Client: The site on this target, a nucleotidyltransferase family protein from Desulfobacterales, poses a mixed chemical problem. An oily helical patch sits among acidic and basic side chains, so a binder has to bury grease and satisfy charge at once. Here are the two starting sequences, each numbered sequentially from its first residue.
Target: MREKNLSLDEVLNVLKERKSIFEKKFGISAIGVFGSFANGKSGPGSDVDVVVKMVKPDLFYMVHIKEELENDYQTKVDIIHYRDKMNAFLKKRIDSEAVYV
Starting nanobody: QVQLVESGGGLVQAGGSLRLSCAASGLDISFYDLGWFRQAPGKEREFVAAIYLDGSTRYADSVKGRFTISRDNSKNTQYLQMNSLKPEDTAVYYCAAVRPDPADPDRIKLYWGQGTQVTVSS

In silico complex, binder last:
Amino acid sequence: MREKNLSLDEVLNVLKERKSIFEKKFGISAIGVFGSFANGKSGPGSDVDVVVKMVKPDLFYMVHIKEELENDYQTKVDIIHYRDKMNAFLKKRIDSEAVYV
Amino acid sequence: QVQLVESGGGLVQAGGSLRLSCAASGLDISFYDLGWFRQAPGKEREFVAAIYLDGSTRYADSVKGRFTISRDNSKNTQYLQMNSLKPEDTAVYYCAAVRPDPADPDRIKLYWGQGTQVTVSS
């Protein structure tokens, strides 16, 4: 678990740095953060909620992204594959909160 | 208690072969996509191979033609046959099992093994 606060800017900078390689290797078309970091309610040890849009969904591509980001952030990453048909409350939350890079 | 336990690692000379096993307990692998990652010292964990529920497979370019992933659902075990080993294959190898989380299908349920060392000497 990370001992120090991770800021929204730090979270977004990592996503910006990784975006092009994730697009190339893992078939994402968008990546963003939502949840506590996006709404300013994060604290020490908060999970990072990451949303991806994928051209060709693959659970192991999601695993790889999750693992790289957990290493970068030193905290748990929850990764969500954004879909047209998904849990309505989660979709509404992502649509209103997510900050894409 | 879910456990994935790797075995079959060790020291082998270049050109040799090893067969890794990953035995699962506390989960039924027939509901999971299965795979292997590896991590060399000072490097990020990298994808090696996957075998999906539909039987299809995917391999990293660096191992295509040399490694073969398989699963035996009746033994709740997956395997990685590694042939024509090279020094750059030296790493800790981790098995993985992943599926959409049954309680929250928009998220993933992911389990890792503890890792097994593979060392390929020149």
How does the starting design meet that problem?

Consultant: With three loops and some framework. In the model, binder residues Asp33 in CDR1, Ala50 in CDR2 and Val98 in CDR3 touch the target's Phe60, as do framework residues Phe37 and Phe47. Around that core, the binder's Arg58 pairs with the target's Asp58, Asp106 with Arg83, and Arg107 with Asp78. The effects discussed here are what a structure prediction model expects, and real binding may differ. The starting nanobody is the first reference, and a design replaces the reference only if it is predicted to improve on it.

Client: The first design changes CDR1 and CDR2 together: Leu34 to Asn, Gly35 to Asp, Ala50 to Ser and Tyr52 to His. What happens?

Consultant: It is predicted to bind much worse, so the reference stands. Tyr52 hydrogen-bonds to and packs against the target's Asp58, and His52 keeps no steady contact. Ser50 still touches the target's Phe60, as Ala50 does. Residues 34 and 35 only graze the target before the edits; Asn34 loses even that, and Asp35 just brushes Val63. The lost Tyr52 contacts probably contribute, but four edits together don't show which one matters most.

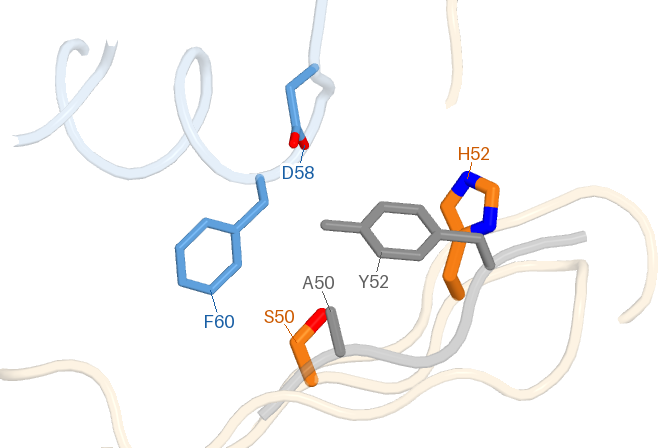
Tyr52 to His and Ala50 to Ser near the target's Asp58 and Phe60, with old side chains gray, new ones orange and target residues blue. Each close-up shows one of several predicted models, with close polar atoms joined by dashes; the text counts only contacts that most of the models share.

Client: Next, Tyr52 to Ser in CDR2 is joined by three CDR3 edits: Ala96 to Asp, Arg107 to Lys and Ile108 to Trp. Does the reference hold?

Consultant: It does; computed binding goes down sharply. The model finds no reliable placement for this design, so there are no new contacts to interpret. In the reference, Tyr52 holds the target's Asp58, Ala96 rests on Phe60, Arg107 pairs with Asp78 and lies along Ile80, and Ile108 covers Met62. Asp96 would set a charge beside the aromatic Phe60, a plausible burden, though the blame can't be assigned within the group.

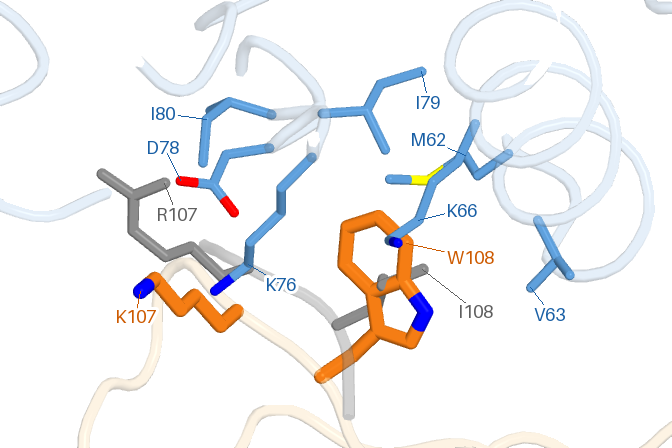
Ile108 to Trp and Arg107 to Lys, with target residues including Met62, Asp78, Ile79 and Ile80.

Client: Now a single edit in CDR2: Arg58 to Met. Is the charge needed there?

Consultant: Apparently so, since the modelled interaction gets weaker. Arg58 forms a salt bridge with the target's Asp58 and packs against its Tyr61. Met58 keeps the Tyr61 contact but has no charge to offer Asp58. Because this edit stands alone, the lost salt bridge is the likely reason. Arg58 stays in the reference.

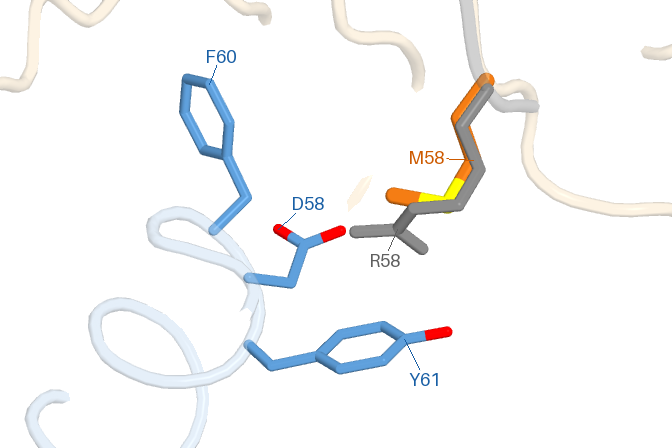
Arg58 to Met beside the target's Asp58, Phe60 and Tyr61.

Client: What about Leu34 to Tyr and Gly35 to Gln in CDR1, with Asp106 to Glu and Arg107 to Gln in CDR3?

Consultant: Affinity is expected to fall by a large margin, and the reference is unchanged. Again the model offers no dependable pose. Leu34 and Gly35 have only marginal contact with the target's Phe60 to begin with. Asp106 does more: it pairs with Arg83, packs on Met86 and Leu90, and its side chain hydrogen-bonds to the backbone of Asn87. Glu106 keeps the negative charge on a longer side chain, while Gln107 gives up the positive charge that faces Asp78. That lost charge may hurt, but nothing here isolates it.

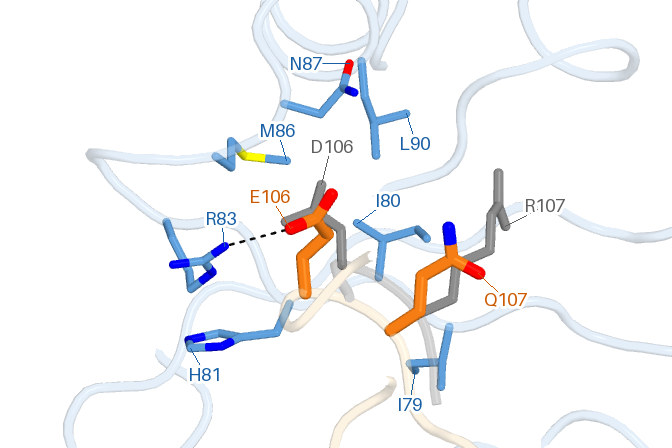
Asp106 to Glu and Arg107 to Gln, with target residues including Ile80, Arg83, Asn87 and Leu90.

Client: The next design stays within CDR3: Pro100 to Tyr, Ala103 to Asp, Pro105 to Gly and Leu110 to Pro. How does it compare?

Consultant: It is predicted to bind better, and all four edits carry forward into a new reference. The listed contacts change little. Tyr100 still packs on the target's Leu59, Asp103 has no steady contact, Gly105 only grazes Arg83, and Pro110 keeps Val63 and Lys66. The visible gain is at an unedited residue, Ile108, which now also reaches Val63. That extra oily contact may help, but the contacts don't say which edit earns the credit.

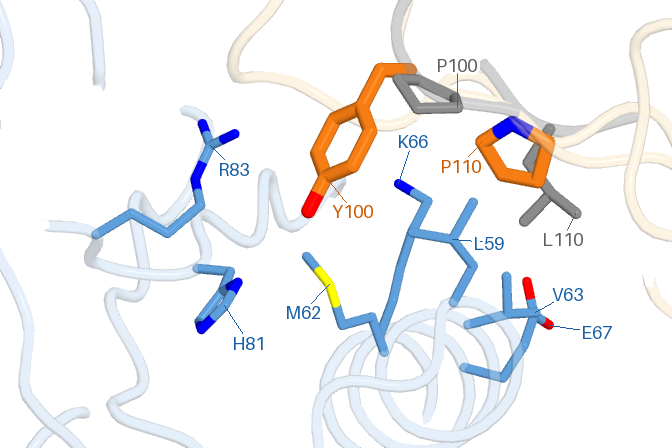
Leu110 to Pro and Pro100 to Tyr, with target residues including Leu59, Val63, Lys66 and Arg83.

Client: Against that new reference, try Ile108 to Leu in CDR3. The two side chains are the same size and equally oily. Does it matter?

Consultant: It does: the design is predicted to bind more weakly. Leu108 keeps Ile108's contacts with the target's Met62, Val63 and Ile79 and even adds Leu59. Elsewhere, the salt bridge between the binder's Glu44 and the target's Arg18 disappears, and Ala96 no longer packs on Phe60. The contacts at 108 don't explain the drop. The difference in side-chain shape is one possibility, and Ile108 remains.

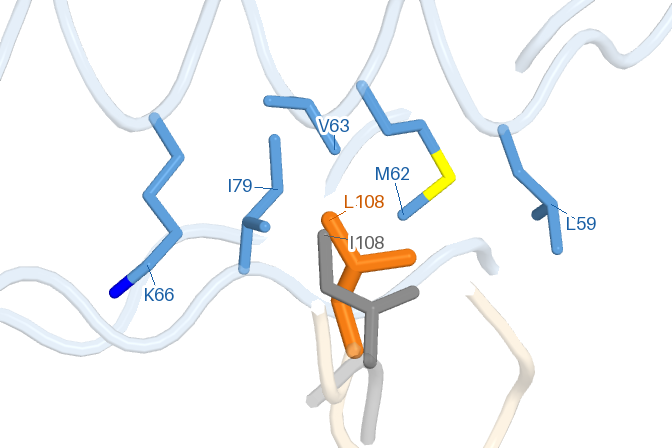
Ile108 to Leu among the target's Leu59, Met62, Val63, Lys66 and Ile79.

Client: Then Asp106 to Gly, alone, in CDR3. That removes a whole side chain. What does the model make of it?

Consultant: Computed binding goes up, and Gly106 joins the reference. The cost looks real: the salt bridge with the target's Arg83, the packing on Met86 and Leu90, and the side-chain hydrogen bond to the backbone of Asn87 all go. In return, Gly106 makes a backbone-to-backbone hydrogen bond with His81, and Asp104 makes one with Asn87. Tyr100 both packs on and hydrogen-bonds to His81. With no side chain, glycine probably lets the loop lie closer. This design also loses the Glu44 and Ala96 contacts that the Leu108 design loses, so their absence alone is a poor explanation for that earlier drop.

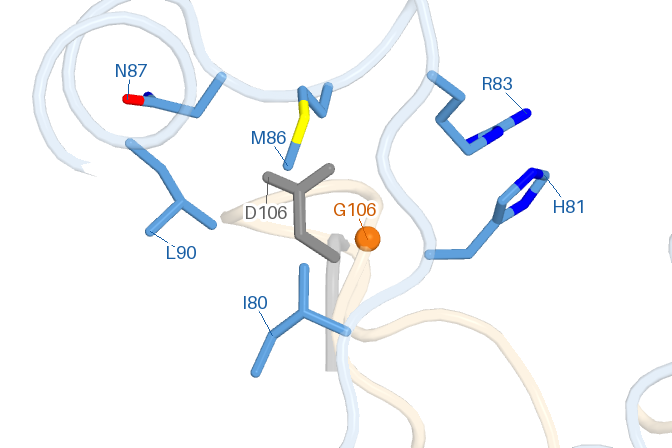
Asp106 to Gly, with target residues including His81, Arg83, Asn87 and Leu90.

Client: Now a spread of edits across all three loops: Asp33 to Gln in CDR1, Arg58 to Lys in CDR2, and Asp104 to Tyr and Ile108 to Val in CDR3. Better or worse?

Consultant: Much worse, by prediction, so none is kept. Gln33 actually gains, adding a hydrogen bond to the target's Asp58 and contact with Leu59. Lys58 keeps its positive charge, yet the salt bridge with Asp58 gives way to a hydrogen bond with Tyr61. Tyr104 packs on Ile80 and Leu90 but loses the backbone link to Asn87. Val108, a smaller side chain, holds only Met62, dropping Val63 and Ile79. Losing oily cover at 108 likely contributes, without being proven as the cause.

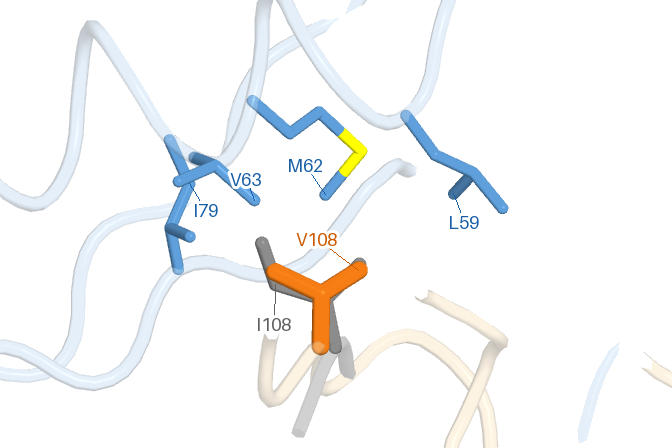
Ile108 to Val beside the target's Leu59, Met62, Val63 and Ile79.

Client: A single edit in CDR1 next, Asp28 to Thr. Any effect?

Consultant: Essentially none; predicted affinity stays level and the reference keeps Asp28. Neither side chain has a steady contact with the target, so swapping a charged group for a small polar one probably has little to act on.

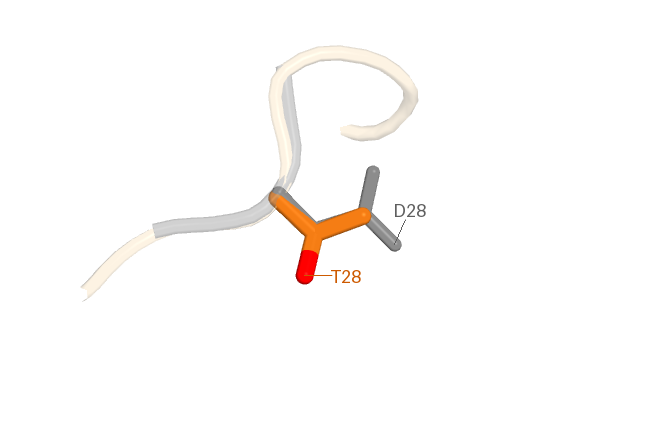
Asp28 to Thr, with no target residue close enough to be drawn.

Client: And Asp101 to Asn in CDR3, which also removes a negative charge?

Consultant: The modelled interaction is about as strong as before, so Asp101 stays. Position 101 has no steady target contact with either residue. The one change listed is that the binder's Arg107 comes near the target's Arg93, two positive charges together, with no clear cost in the prediction.

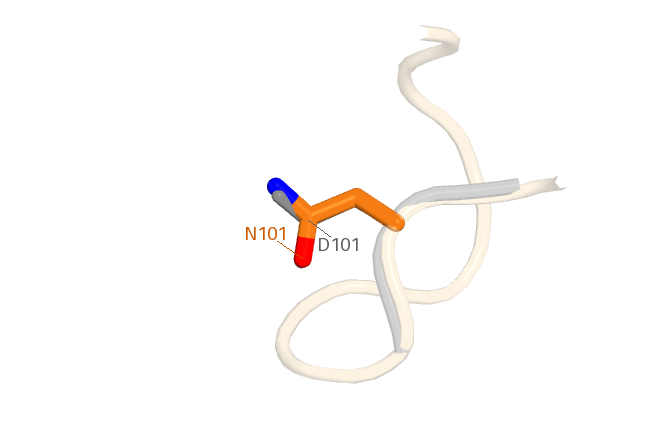
Asp101 to Asn, with no target residue close enough to be drawn.

Client: Consider four edits: Leu34 to Ala in CDR1, Tyr52 to Ser in CDR2, and Arg99 to Tyr and Arg107 to Val in CDR3. Can the reference absorb them?

Consultant: Not according to the model, which expects a large loss of affinity and settles on no trustworthy pose. In the reference, Tyr52 hydrogen-bonds to the target's Asp58, and Arg107 lies against Asp78 and Ile80. Leu34 and Arg99 have only slight contact, with Phe60 and Leu59 respectively. Ser52 is smaller and lacks the aromatic ring, and Val107 cannot offer Asp78 a positive charge. Either could contribute, but the group hides their separate effects.

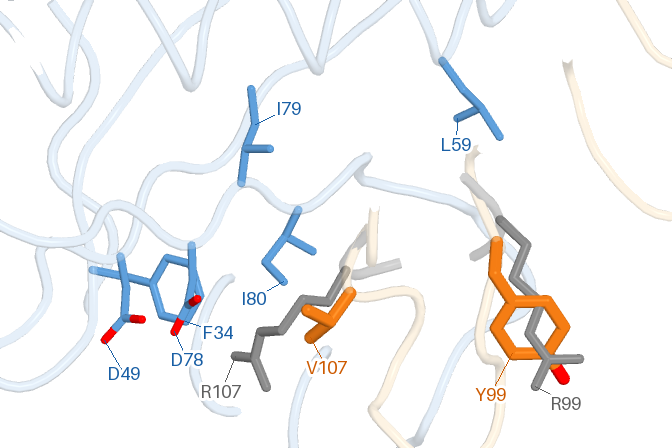
Arg107 to Val and Arg99 to Tyr, with target residues including Leu59, Asp78 and Ile80.

Client: What if the side chains near the oily patch are enlarged? The edits are Asp33 to Glu and Leu34 to Ile in CDR1, with Ala96 to Leu and Asp103 to Tyr in CDR3.

Consultant: The design is predicted to bind worse, and the reference stays. Yet several contacts grow. Glu33 adds the target's Leu59 to Phe60, and Leu96 packs on Phe60 and Val63, where Ala96 barely reaches Phe60. Ile34 and Tyr103 touch as lightly as the residues they replace. Meanwhile Phe37 trades Phe60 for His64, and Pro110 loses Val63. The added bulk may disturb its neighbors, but the contacts alone don't settle the matter.

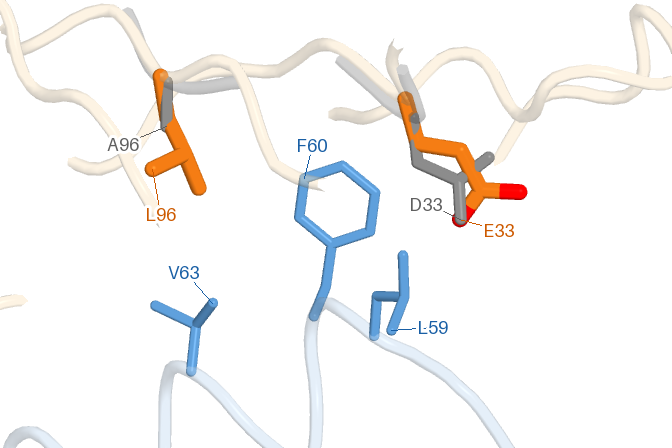
Asp33 to Glu and Ala96 to Leu around the target's Leu59, Phe60 and Val63.

Client: Leu53 to Ala, alone, in CDR2?

Consultant: Predicted binding is practically unchanged, and Leu53 remains. Neither residue holds a steady contact with the target, so trimming this oily side chain probably removes nothing the interface uses.

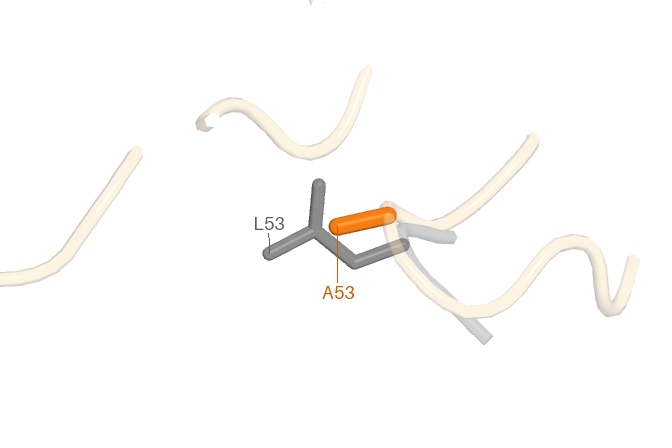
Leu53 to Ala, with no target residue close enough to be drawn.

Client: Now Gly35 to Arg in CDR1, plus Gly105 to Asp, Gly106 to Met and Arg107 to Gln in CDR3. What is the verdict?

Consultant: It is expected to reduce affinity severely, and nothing carries forward. The model cannot place this design with confidence. In the reference, Gly105 and Gly106 make backbone hydrogen bonds to the target's Arg83 and His81, Arg107 packs on Asp78 and Ile80, and Gly35 merely grazes Phe60. Adding side chains at both loop glycines may crowd that close approach, but this group cannot separate them from the other edits.

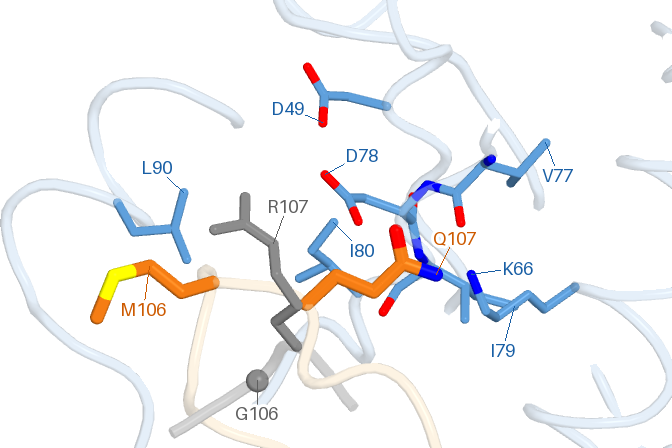
Gly106 to Met and Arg107 to Gln laid onto the earlier design's pose, with target residues including Asp78, Ile80 and Leu90.

Client: Then isolate one of them: Gly106 to Trp.

Consultant: Computed binding drops a great deal, this time from one edit. Trp106 does find oily contacts, packing on the target's Ile80 and Leu90. But the backbone hydrogen bond between residue 106 and His81 is gone, as are Asp104's backbone link to Asn87 and Tyr100's packing on His81. The large side chain probably pushes the loop out of its place. Gly106 stays.

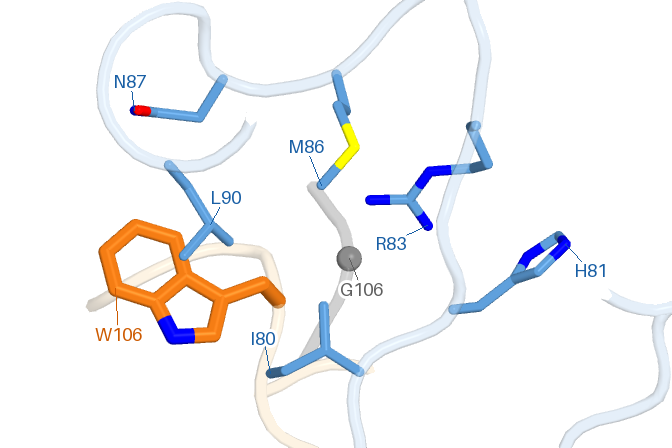
Gly106 to Trp, with target residues including Ile80, His81, Asn87 and Leu90.

Client: And the other glycine, Gly105 to Asp, which would face a positively charged Arg83 on the target?

Consultant: This one, too, is predicted to bind far more weakly, despite gaining what the charges promise. Asp105 forms a salt bridge with Arg83, packs on Met86, and its side chain hydrogen-bonds to the backbone of Asn87. Against that, Gly105's own backbone hydrogen bond to Arg83 disappears, Asp104 loses Asn87 and Leu90, and Tyr100 no longer packs on Arg83. The new charge pair seems not to repay those losses, so Gly105 is retained.

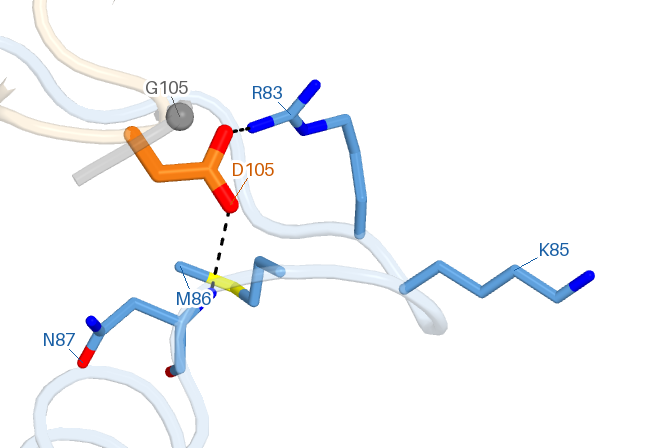
Gly105 to Asp beside the target's Arg83, Lys85, Met86 and Asn87.

Client: How about larger, oilier residues: Arg58 to Trp in CDR2, with Gly105 to Val, Ile108 to Phe and Pro110 to Trp in CDR3?

Consultant: The modelled interaction gets much weaker, with no reliable pose, and the reference is kept. Arg58 normally pairs with the target's Asp58, Gly105 hydrogen-bonds through its backbone to Arg83, Ile108 sits on Met62, Val63 and Ile79, and Pro110 packs on Val63 and Lys66. Trp58 has no positive charge for Asp58, one likely cost among several that can't be untangled.

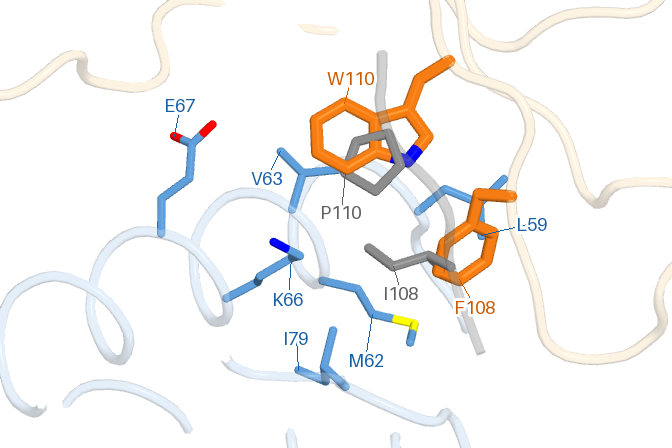
Ile108 to Phe and Pro110 to Trp, with target residues including Met62, Val63, Lys66 and Ile79.

Client: Last, a more polar set: Ala50 to Asn and Tyr52 to Phe in CDR2, with Ile108 to Thr and Pro110 to Ser in CDR3.

Consultant: It is predicted to bind worse, and the reference holds. Asn50 still packs on the target's Phe60. Phe52 keeps its packing on Asp58 but, without a hydroxyl, loses the hydrogen bond. Thr108 touches Leu59 and Met62 but gives up Val63 and Ile79, and Ser110 only skims Val63. Less oily cover is a reasonable suspect, though the edits come together.

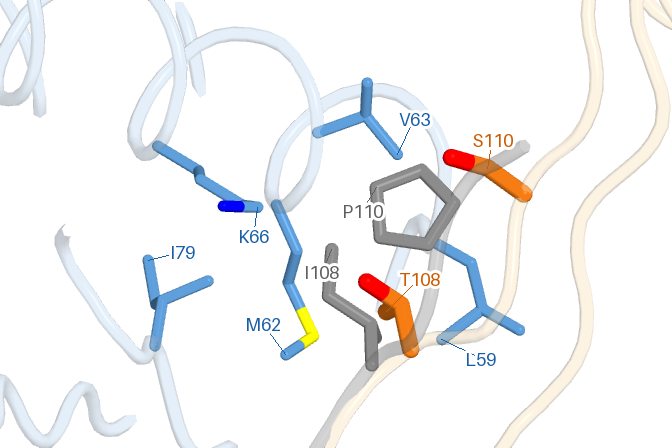
Ile108 to Thr and Pro110 to Ser near the target's Leu59, Met62, Val63, Lys66 and Ile79.

Client: So which design finishes on top?

Consultant: The one made by Asp106 to Gly, on top of Pro100 to Tyr, Ala103 to Asp, Pro105 to Gly and Leu110 to Pro. It is predicted to bind far better than the starting nanobody.
Final design: QVQLVESGGGLVQAGGSLRLSCAASGLDISFYDLGWFRQAPGKEREFVAAIYLDGSTRYADSVKGRFTISRDNSKNTQYLQMNSLKPEDTAVYYCAAVRYDPDDGGRIKPYWGQGTQVTVSS

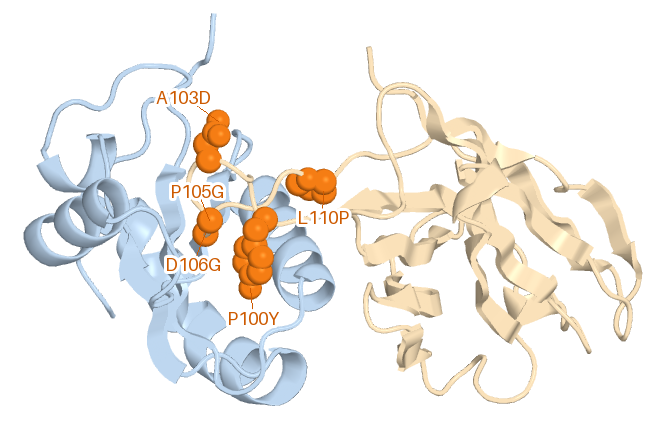
The whole final complex, with the target pale blue, the binder pale orange and the side chains that differ from the start shown as orange spheres.

Client: What, then, does this target want from a binder?

Consultant: The predictions favor a positive charge at 58, best as arginine, to meet the target's Asp58; methionine alone weakens the design, and lysine and tryptophan fail within groups. They favor isoleucine at 108 over the oily strip of Met62, Val63 and Ile79. Leucine alone is worse there, and valine, threonine, phenylalanine and tryptophan appear only in groups that lose.

At 105 and 106 they favor glycine, whose backbone can meet Arg83 and His81. Aspartate at 105 and tryptophan at 106 each do great harm alone, even while making new contacts.

Other preferences are less certain, because the edits come in groups. Tyrosine at 52 offers both a ring and a hydrogen bond to Asp58, and arginine at 107 suits Asp78 and Ile80. Tyrosine at 100 and proline at 110 arrive in a group that improves. Near Phe60, small Ala96 and the original Asp33 look safest, since larger replacements come only in losing groups. Positions 28, 53 and 101 look tolerant of the single edits tried.

The main thing to avoid is trading the CDR3 loop's close backbone contacts for a bulky or charged side chain. A new contact is not, by itself, a predicted gain.